An aspartate juts from a helix of the target, its negative charge set among greasy neighbours. The protein is the ATP-dependent Clp protease adaptor ClpS from an Acidobacteriota bacterium, and the binder is a 112-residue nanobody. Every structure and binding effect here is inferred by computation, not observed.

Target: MSSAVVLPELGEEVFEGEEFRDEKEKLYYVILLNDEDHTYDYVIEMLVDLFGFDEGKAYDHTVEVDKKGHSRLVTLPLAQAERKRDQIHAYGADWRLERSQGAMAALVEPVE

Starting nanobody: EVQLVESGGGLVQAGGSLRLSCVASGISSGLLTLAWYRQPPGNERDWVATIMVRRKKYADSVKGRFTVSRDNAKNTLYLQMNSLEPEDTATYYCWDDDRDIWGQGTLVTVSS

Here is the predicted structure of the unmutated complex.
């Protein structure tokens, strides 16, 4: 079992230096991974819901995931990419399939 | 910069109704995943409802009484609250899940 987040334990959130962060933000891909526990309809619905894609674009990504095993959905700064990954992980099981026990998986990877 | 401003809170008798609004400004791209949370006096902030491009989700405690909706032309999120109960007393916040931005909150007090 892997750890979710490893940060120093503090009594409060530490958010420092937003004005101090000034250079080019590093960008990350949000990559959807294939599995056999979700239908095409589920993936299309999820991509419309979470990414605002039209159905044609959502279908194209769905085909790419199915045929290539993965698809790069968007490119975002790290924090935003992690939020989209977490949204994918929280979307839920595919009610159309009894074997579906949870959401699909996604990865966040640096662009370079 | 994106900013969220809630309004519509106030004092209401049990059994009454209120409609909360959350207006987003500074939007350069569309709003996707938005939510309502509430913080009862002296308690933690609790999830109330989420609205995605198509789907809506509700906490069990508000199902059938509250309805979340959006008007994309006005960049506005709504919460219609019916059949209010004293335990609905809280400060209500809107949240942009994609950007991790919160509004300032609007107080709802339900008197018995």
């Amino acid at each position: 079992m892997s750890s979710a987040v490893v940060l120093p334990e503090l009594g409060e959130e530490v958010f420092e230096g937003e004005e101090f962060r000034d250079e080019k933000e590093k960008l990350y891909y949000v990559i959807l991974l294939n599995d056999e526990d979700h239908t095409y309809d589920y993936v299309i619905e999820m991509l419309v819901d979470l990414f605002g894609f039209d159905e044609g674009k959502a279908y194209d990504h769905t085909v790419e995931v199915d045929k290539k095993g993965h698809s790069r959905l968007v490119t975002l700064p790290l924090a935003q990419a992690e939020r989209k990954r977490d949204q994918i992980h929280a979307y839920g099981a595919d009610w159309r399939l009894e074997r579906s026990q949870g959401a699909m998986a996604a990865l966040v990877e640096p662009v370079e | 910069e994106v900013q969220l401003v809630e309004s519509g809170g106030g004092l209401v008798q049990a059994g009454g109704s209120l409609r909360l609004s959350c207006v987003a400004s500074g939007i350069s791209s569309g709003l996707l995943t938005l939510a309502w949370y509430r913080q009862p006096p002296g308690n933690e902030r609790d999830w109330v409802a989420t609205i995605m491009v198509r789907r809506k989700k509700y906490a069990d405690s508000v199902k059938g009484r509250f309805t979340v909706s959006r008007d994309n032309a006005k960049n506005t999120l709504y919460l219609q609250m019916n059949s209010l109960e004293p335990e609905d007393t809280a400060t209500y916040y809107c949240w942009d899940d994609d950007r991790d931005i919160w509004g300032q909150g609007t107080l709802v007090t339900v008197s018995s």

Numbering runs sequentially along each chain, without an antibody scheme. The aspartate is the target's D49, which faces the binder's CDR2 loop, while the target's R83, K84 and Q87 face CDR3. Swaps are always in the binder, and the contact partners named belong to the target. Each design is compared with the best so far, the working design.

Q: In CDR1, T33 only grazes D49, L50 and Q87. In CDR2, V53 rests on V48 and D49, pairing backbone to backbone with D49. What do T33N and V53I do?

A: The design comes out behind in the prediction. N33 hydrogen-bonds to Q87 and the L50 backbone, but I53 loses the packing and backbone pairing with D49, though one hydrogen bond remains. That looser fit may outweigh the new bonds.

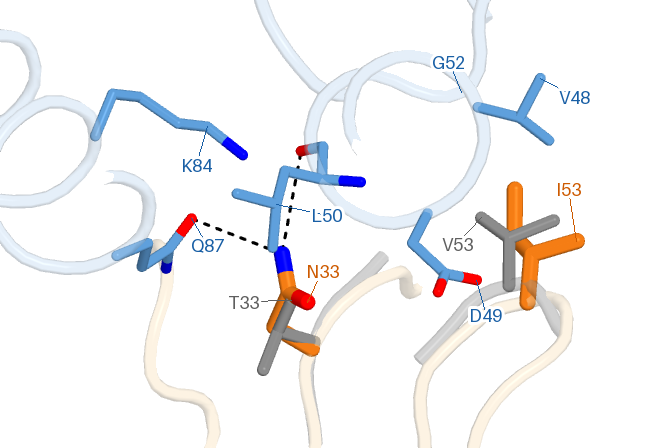
V53I and T33N near target V48, D49, L50 and Q87, with old side chains gray, new ones orange and target residues blue. Here and below, any dashes link polar atoms that lie close in one sampled model; the text counts only contacts that most of the models share.

Q: CDR3's D97 and D100 both form salt bridges with R83, and D97 also bonds to Q87. What if D97E and D100E lengthen them?

A: The prediction puts this pair behind. E100 keeps its bridge, but E97 holds only Q87, and binder V53 loses its backbone pairing. The charges are unchanged, so reach is the likely problem.

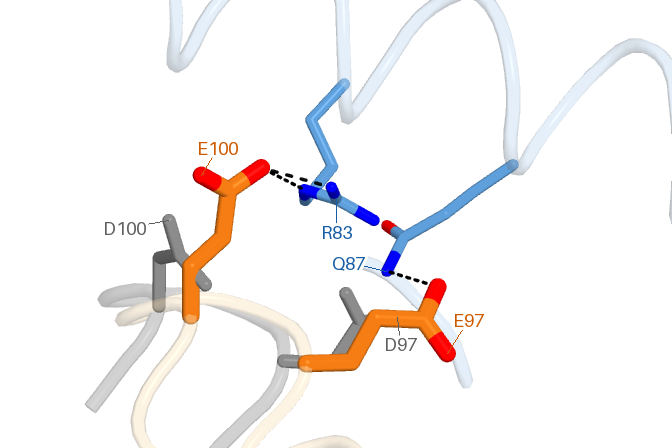
D97E and D100E beside target R83 and Q87.

Q: CDR3's D98 bridges to K84 and hydrogen-bonds to Q87. How does D98Y fare with V53L, at the valine against V48 and D49?

A: It comes out far behind, with no reliable pose predicted. Losing a charge or reshaping the valine could be responsible.

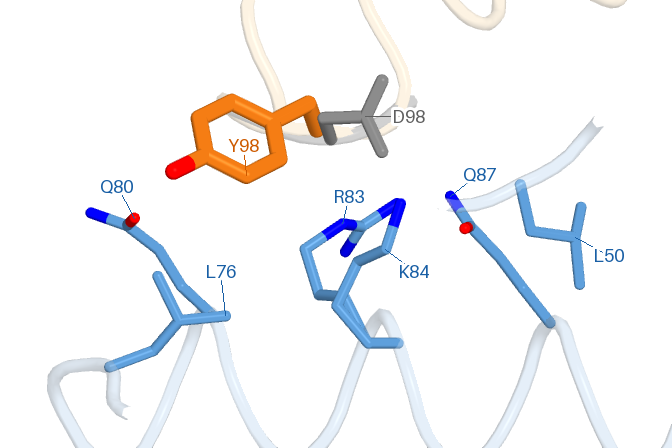
D98Y near target R83, K84 and Q87, with the variant laid onto the earlier design's pose.

Q: CDR1's L32 leans on F51. What about L32F, again with V53L beside V48 and D49?

A: This design also lands far behind, and the prediction cannot place it with confidence. The shared V53L is a suspect, though it is never tested alone.

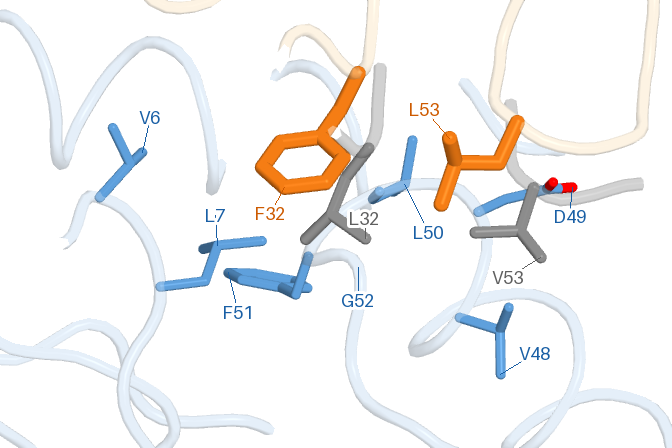
L32F and V53L near target V48, D49, L50 and F51.

Q: CDR2's R55 lies against D49 and Y91, with a backbone hydrogen bond to D49. What happens with R55N?

A: It comes out ahead in the prediction and becomes the working design. N55 keeps the backbone bond and adds hydrogen bonds to D49 and Y91. The arginine had no salt bridge here, and a short amide seems better placed to bond.

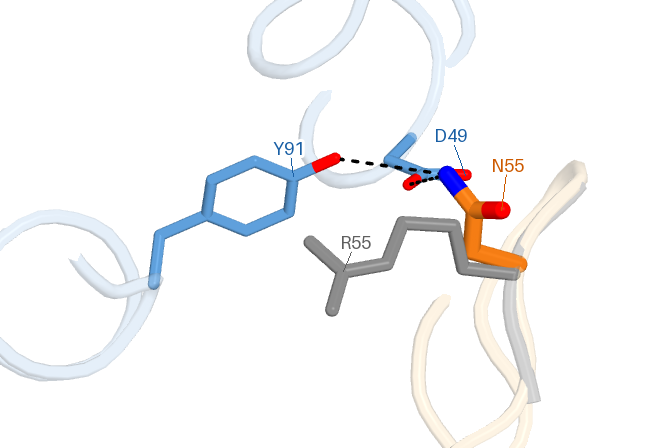
R55N beside target D49 and Y91.

Q: CDR2's R54 touches V48, bonds to D49 through backbone and forms a salt bridge with the target's E55. What if R54L joins T33V, at the threonine grazing D49, L50 and Q87?

A: The pair comes out ahead in the prediction, and both swaps carry forward. V33 settles against L50 and Q87, L54 covers E45, V48 and D49, and binder N55 gains a bond to E45. Better nonpolar packing plausibly repays the lost bridge and binder D97's lost bond to Q87, though neither swap can claim sole credit.

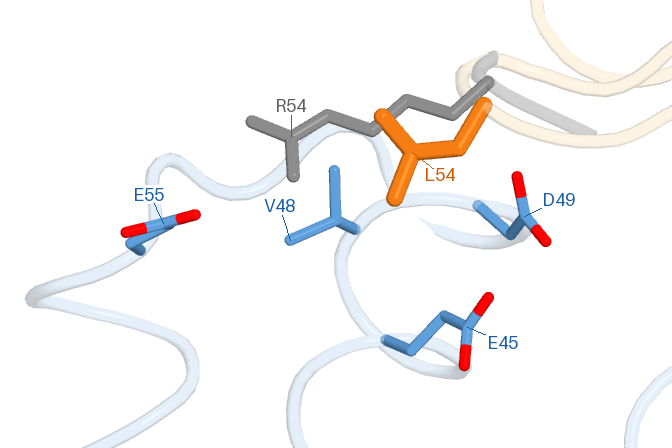
R54L among target E45, V48, D49 and E55.

Q: CDR1's S29 has no lasting contact, while V33 sits on L50 and Q87. Where do S29K and V33Q lead?

A: They fall far behind in the prediction. K29 finds no steady partner, and Q33 keeps Q87 but leaves L50. A long polar side chain probably suits that leucine poorly.

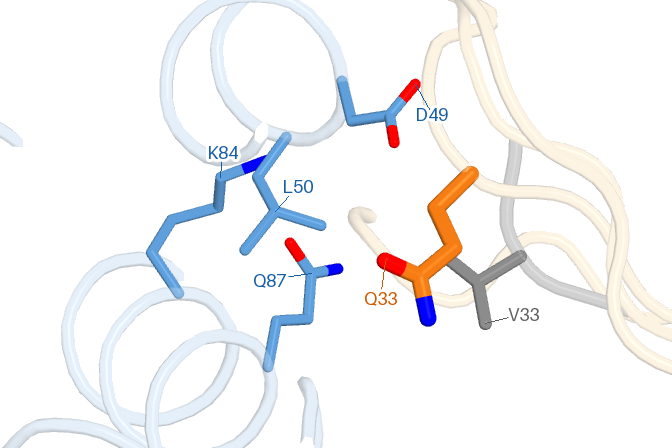
V33Q near target D49, L50 and Q87.

Q: V53 and L54 both pack against V48 and D49, and L54 reaches E45. What do V53H and L54H make of this patch?

A: The prediction leaves them far behind. Both histidines pack only on V48, and position 53 loses its hydrogen bonds to D49. Flat, polar rings apparently fit this helix less well than branched hydrocarbons.

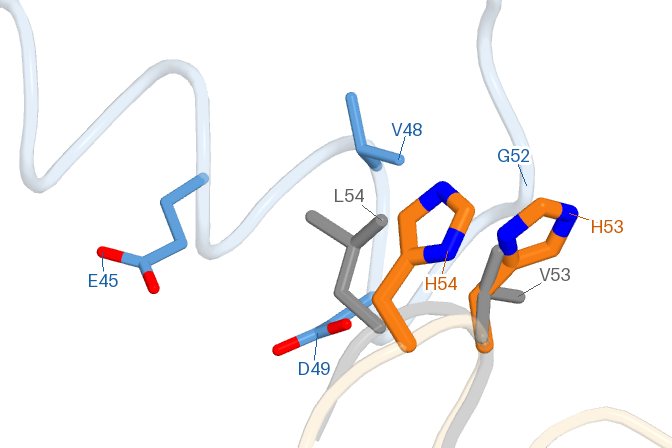
L54H and V53H near target E45, V48 and D49.

Q: N55 hydrogen-bonds to E45 and D49, and D100 bridges to R83. What follows from N55I and D100K?

A: The design comes out behind in the prediction. I55 keeps the backbone bond and packing on D49, but its side chain cannot hydrogen-bond. K100 still touches R83, now with a like charge. Either change could be costly.

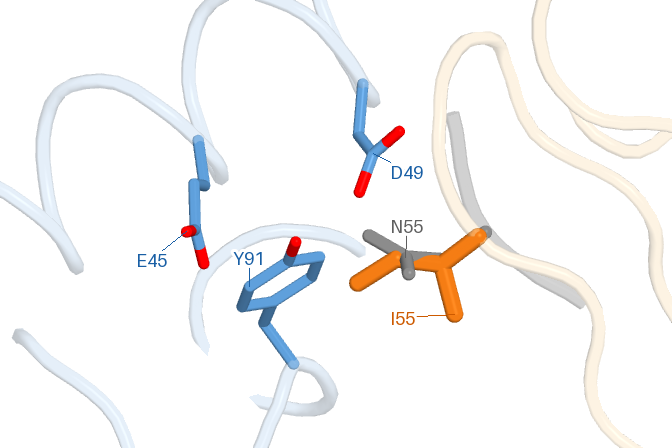
N55I near target E45, D49 and Y91.

Q: What if S29K, at a serine with no steady partner, accompanies L54Q, at the leucine covering E45, V48 and D49?

A: In the prediction, this one ends up behind. K29 stays unengaged, Q54 packs only on V48, and binder V53 loses a bond to D49. The reduced packing is the likelier cause.

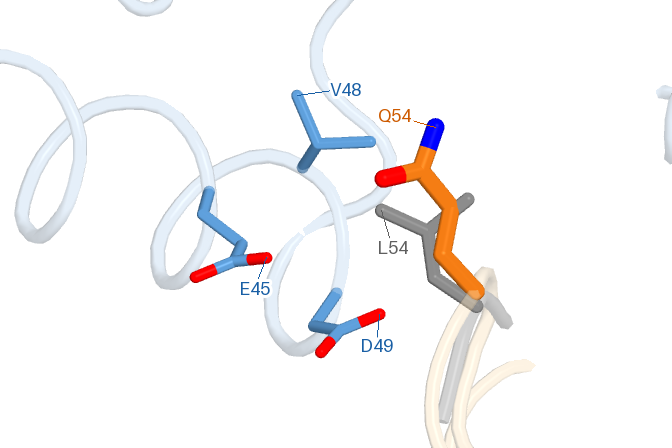
L54Q near target E45, V48 and D49.

Q: N55 bonds to both E45 and D49. Does N55D, nearly identical in shape, matter?

A: It drops far behind in the prediction. D55 retains the backbone bond but loses the other hydrogen bonds and brings a negative charge close to D49. Repulsion probably replaces the amide's ability to donate.

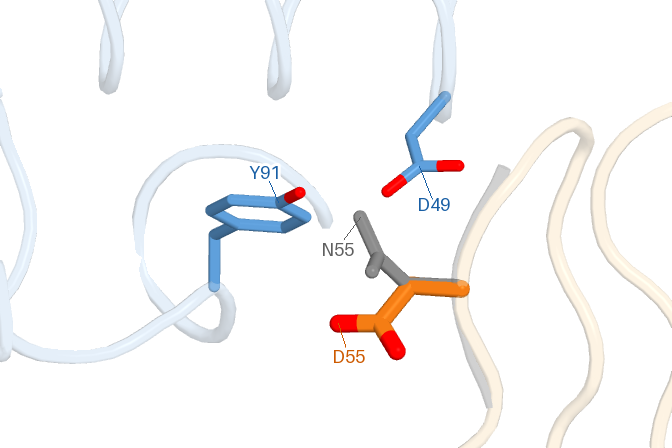
N55D beside target D49 and Y91, with the old binder laid onto the new pose.

Q: D97 has a backbone bond to R83 and rests on Q87, while D98 engages K84 and Q87. What of D97A with D98I?

A: Far behind is where the prediction puts them, with no dependable pose. Removing two acids opposite a basic patch plausibly unmoors CDR3.

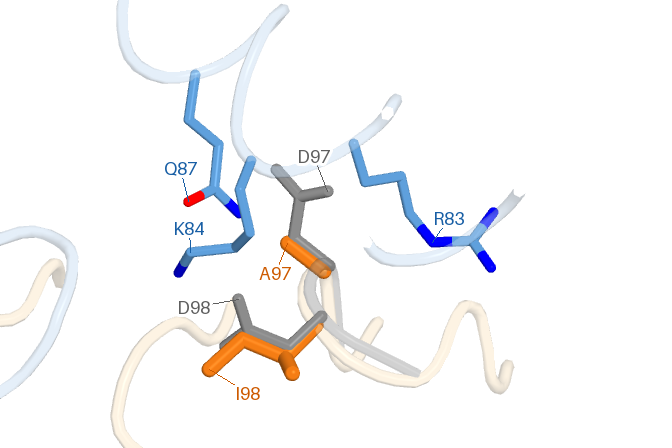
D98I and D97A near target R83, K84 and Q87, with the variant laid onto the earlier design's pose.

Q: L32 rests on F51. What does the similarly sized, polar L32N do?

A: It comes out far behind in the prediction. N32 leaves F51 for the target's G52, and binder V33 and M52 each lose some packing. New polar bonds appear elsewhere, but they seemingly cannot replace nonpolar contact with the ring.

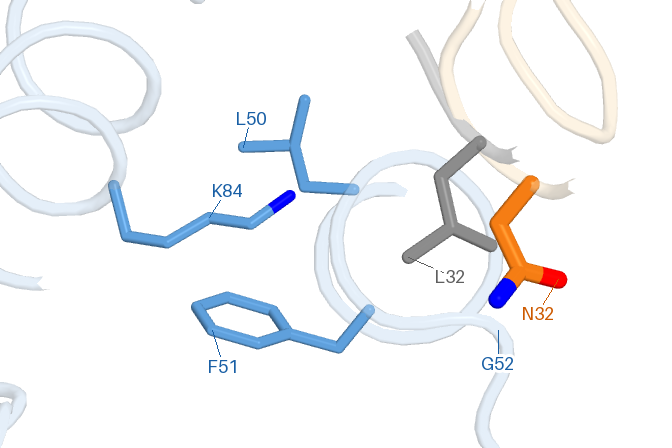
L32N near target L50, F51 and G52.

Q: L54 covers E45, V48 and D49, and D97 holds R83 and Q87. How do L54F and D97A fare?

A: The prediction has them far behind. F54 keeps the leucine's partners, but A97 merely brushes its own, and binder V53 loses its backbone pairing. The alanine looks responsible, although the larger ring might also disturb CDR2.

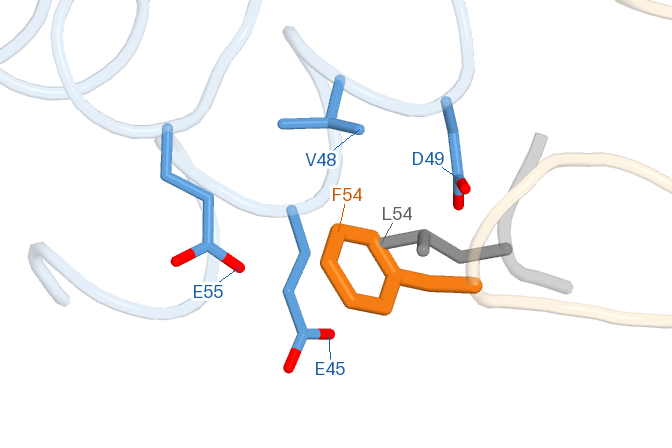
L54F among target E45, V48, D49 and E55.

Q: What if L32W sets a much larger side chain where leucine meets F51?

A: It comes out about level in the prediction, so leucine stays. W32 spreads over the target's L50, F51 and G52. There seems to be room for bulk, but the contacts do not explain why wider coverage earns nothing.

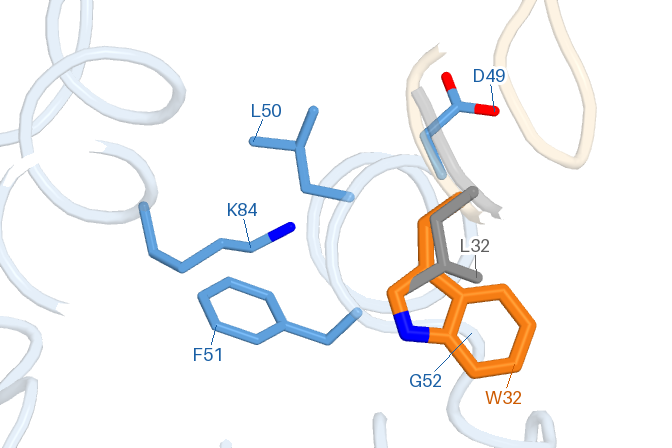
L32W near target L50, F51 and G52.

Q: S29 lacks a steady partner, whereas N55 bonds to E45 and D49. What comes of S29Q and N55G?

A: Together they come out behind in the prediction. Q29 makes no lasting contact, G55 keeps only the backbone bond, and binder V53 loses a bond to D49. The missing amide is the probable cost.

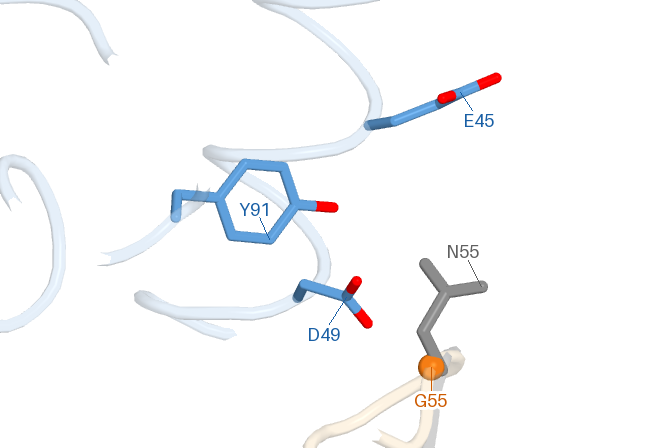
N55G near target E45, D49 and Y91.

Q: L32 touches F51, and D97 meets R83 and Q87. How do the conservative swaps L32M and D97N compare?

A: The prediction places them behind. M32 keeps F51 and adds the target's G52, while N97 keeps its contacts and bonds to Q87. The contacts show no loss, though removing a negative charge near R83 may matter.

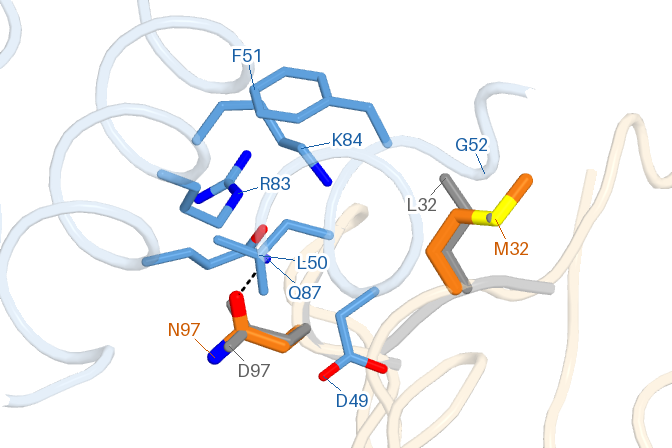
L32M and D97N near target F51, G52, R83 and Q87.

Q: L32 lies on F51, and W95, at the base of CDR3, no longer has a steady contact. What about L32I with W95Q?

A: This design comes out ahead in the prediction and becomes the working design. I32 packs on the target's L50, F51 and G52, Q95 skims R83, and binder D97 trades packing on Q87 for a hydrogen bond. Tryptophan at 32 covered the same residues without gain, so isoleucine's shape or the change at 95 may be what counts.

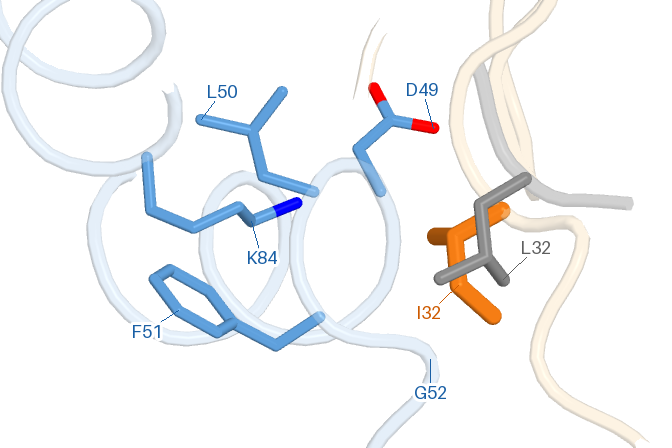
L32I near target L50, F51 and G52.

That design is the best overall. It carries L32I, T33V, R54L, R55N and W95Q, and comes out far ahead of the start in the prediction, with a confidently modelled interface.

Final nanobody: EVQLVESGGGLVQAGGSLRLSCVASGISSGLIVLAWYRQPPGNERDWVATIMVLNKKYADSVKGRFTVSRDNAKNTLYLQMNSLEPEDTATYYCQDDDRDIWGQGTLVTVSS

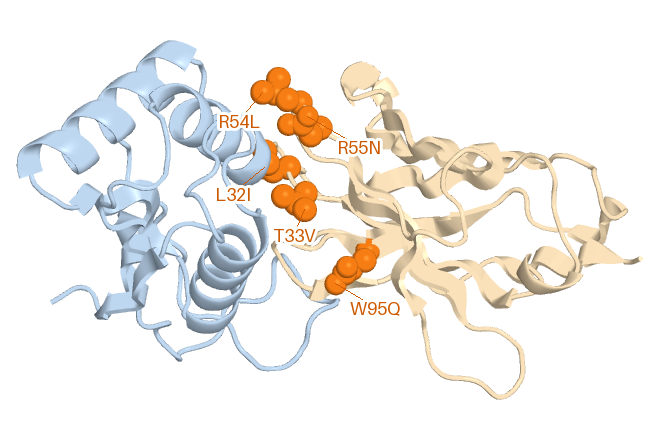
The final complex, with the target pale blue, the binder pale orange and side chains that differ from the start as orange spheres.

What does this target want? Around its D49, the predictions favor backbone hydrogen bonds from binder positions 53 to 55, with compact valine at 53, leucine at 54 and a neutral amide at 55 bonding to E45 and D49. Over the target's L50 and F51, they favor nonpolar side chains, isoleucine at 32 and valine at 33. Binder M52 and K57, never varied, add contacts with Y91. Facing the target's R83, K84 and Q87, they favor short acids at 97, 98 and 100.

The predictions argue most clearly against an acid at 55 and asparagine at 32. On the weaker evidence of paired swaps, they also disfavor enlarging 53, putting polar groups at 33 or 54, and lengthening or removing the CDR3 acids.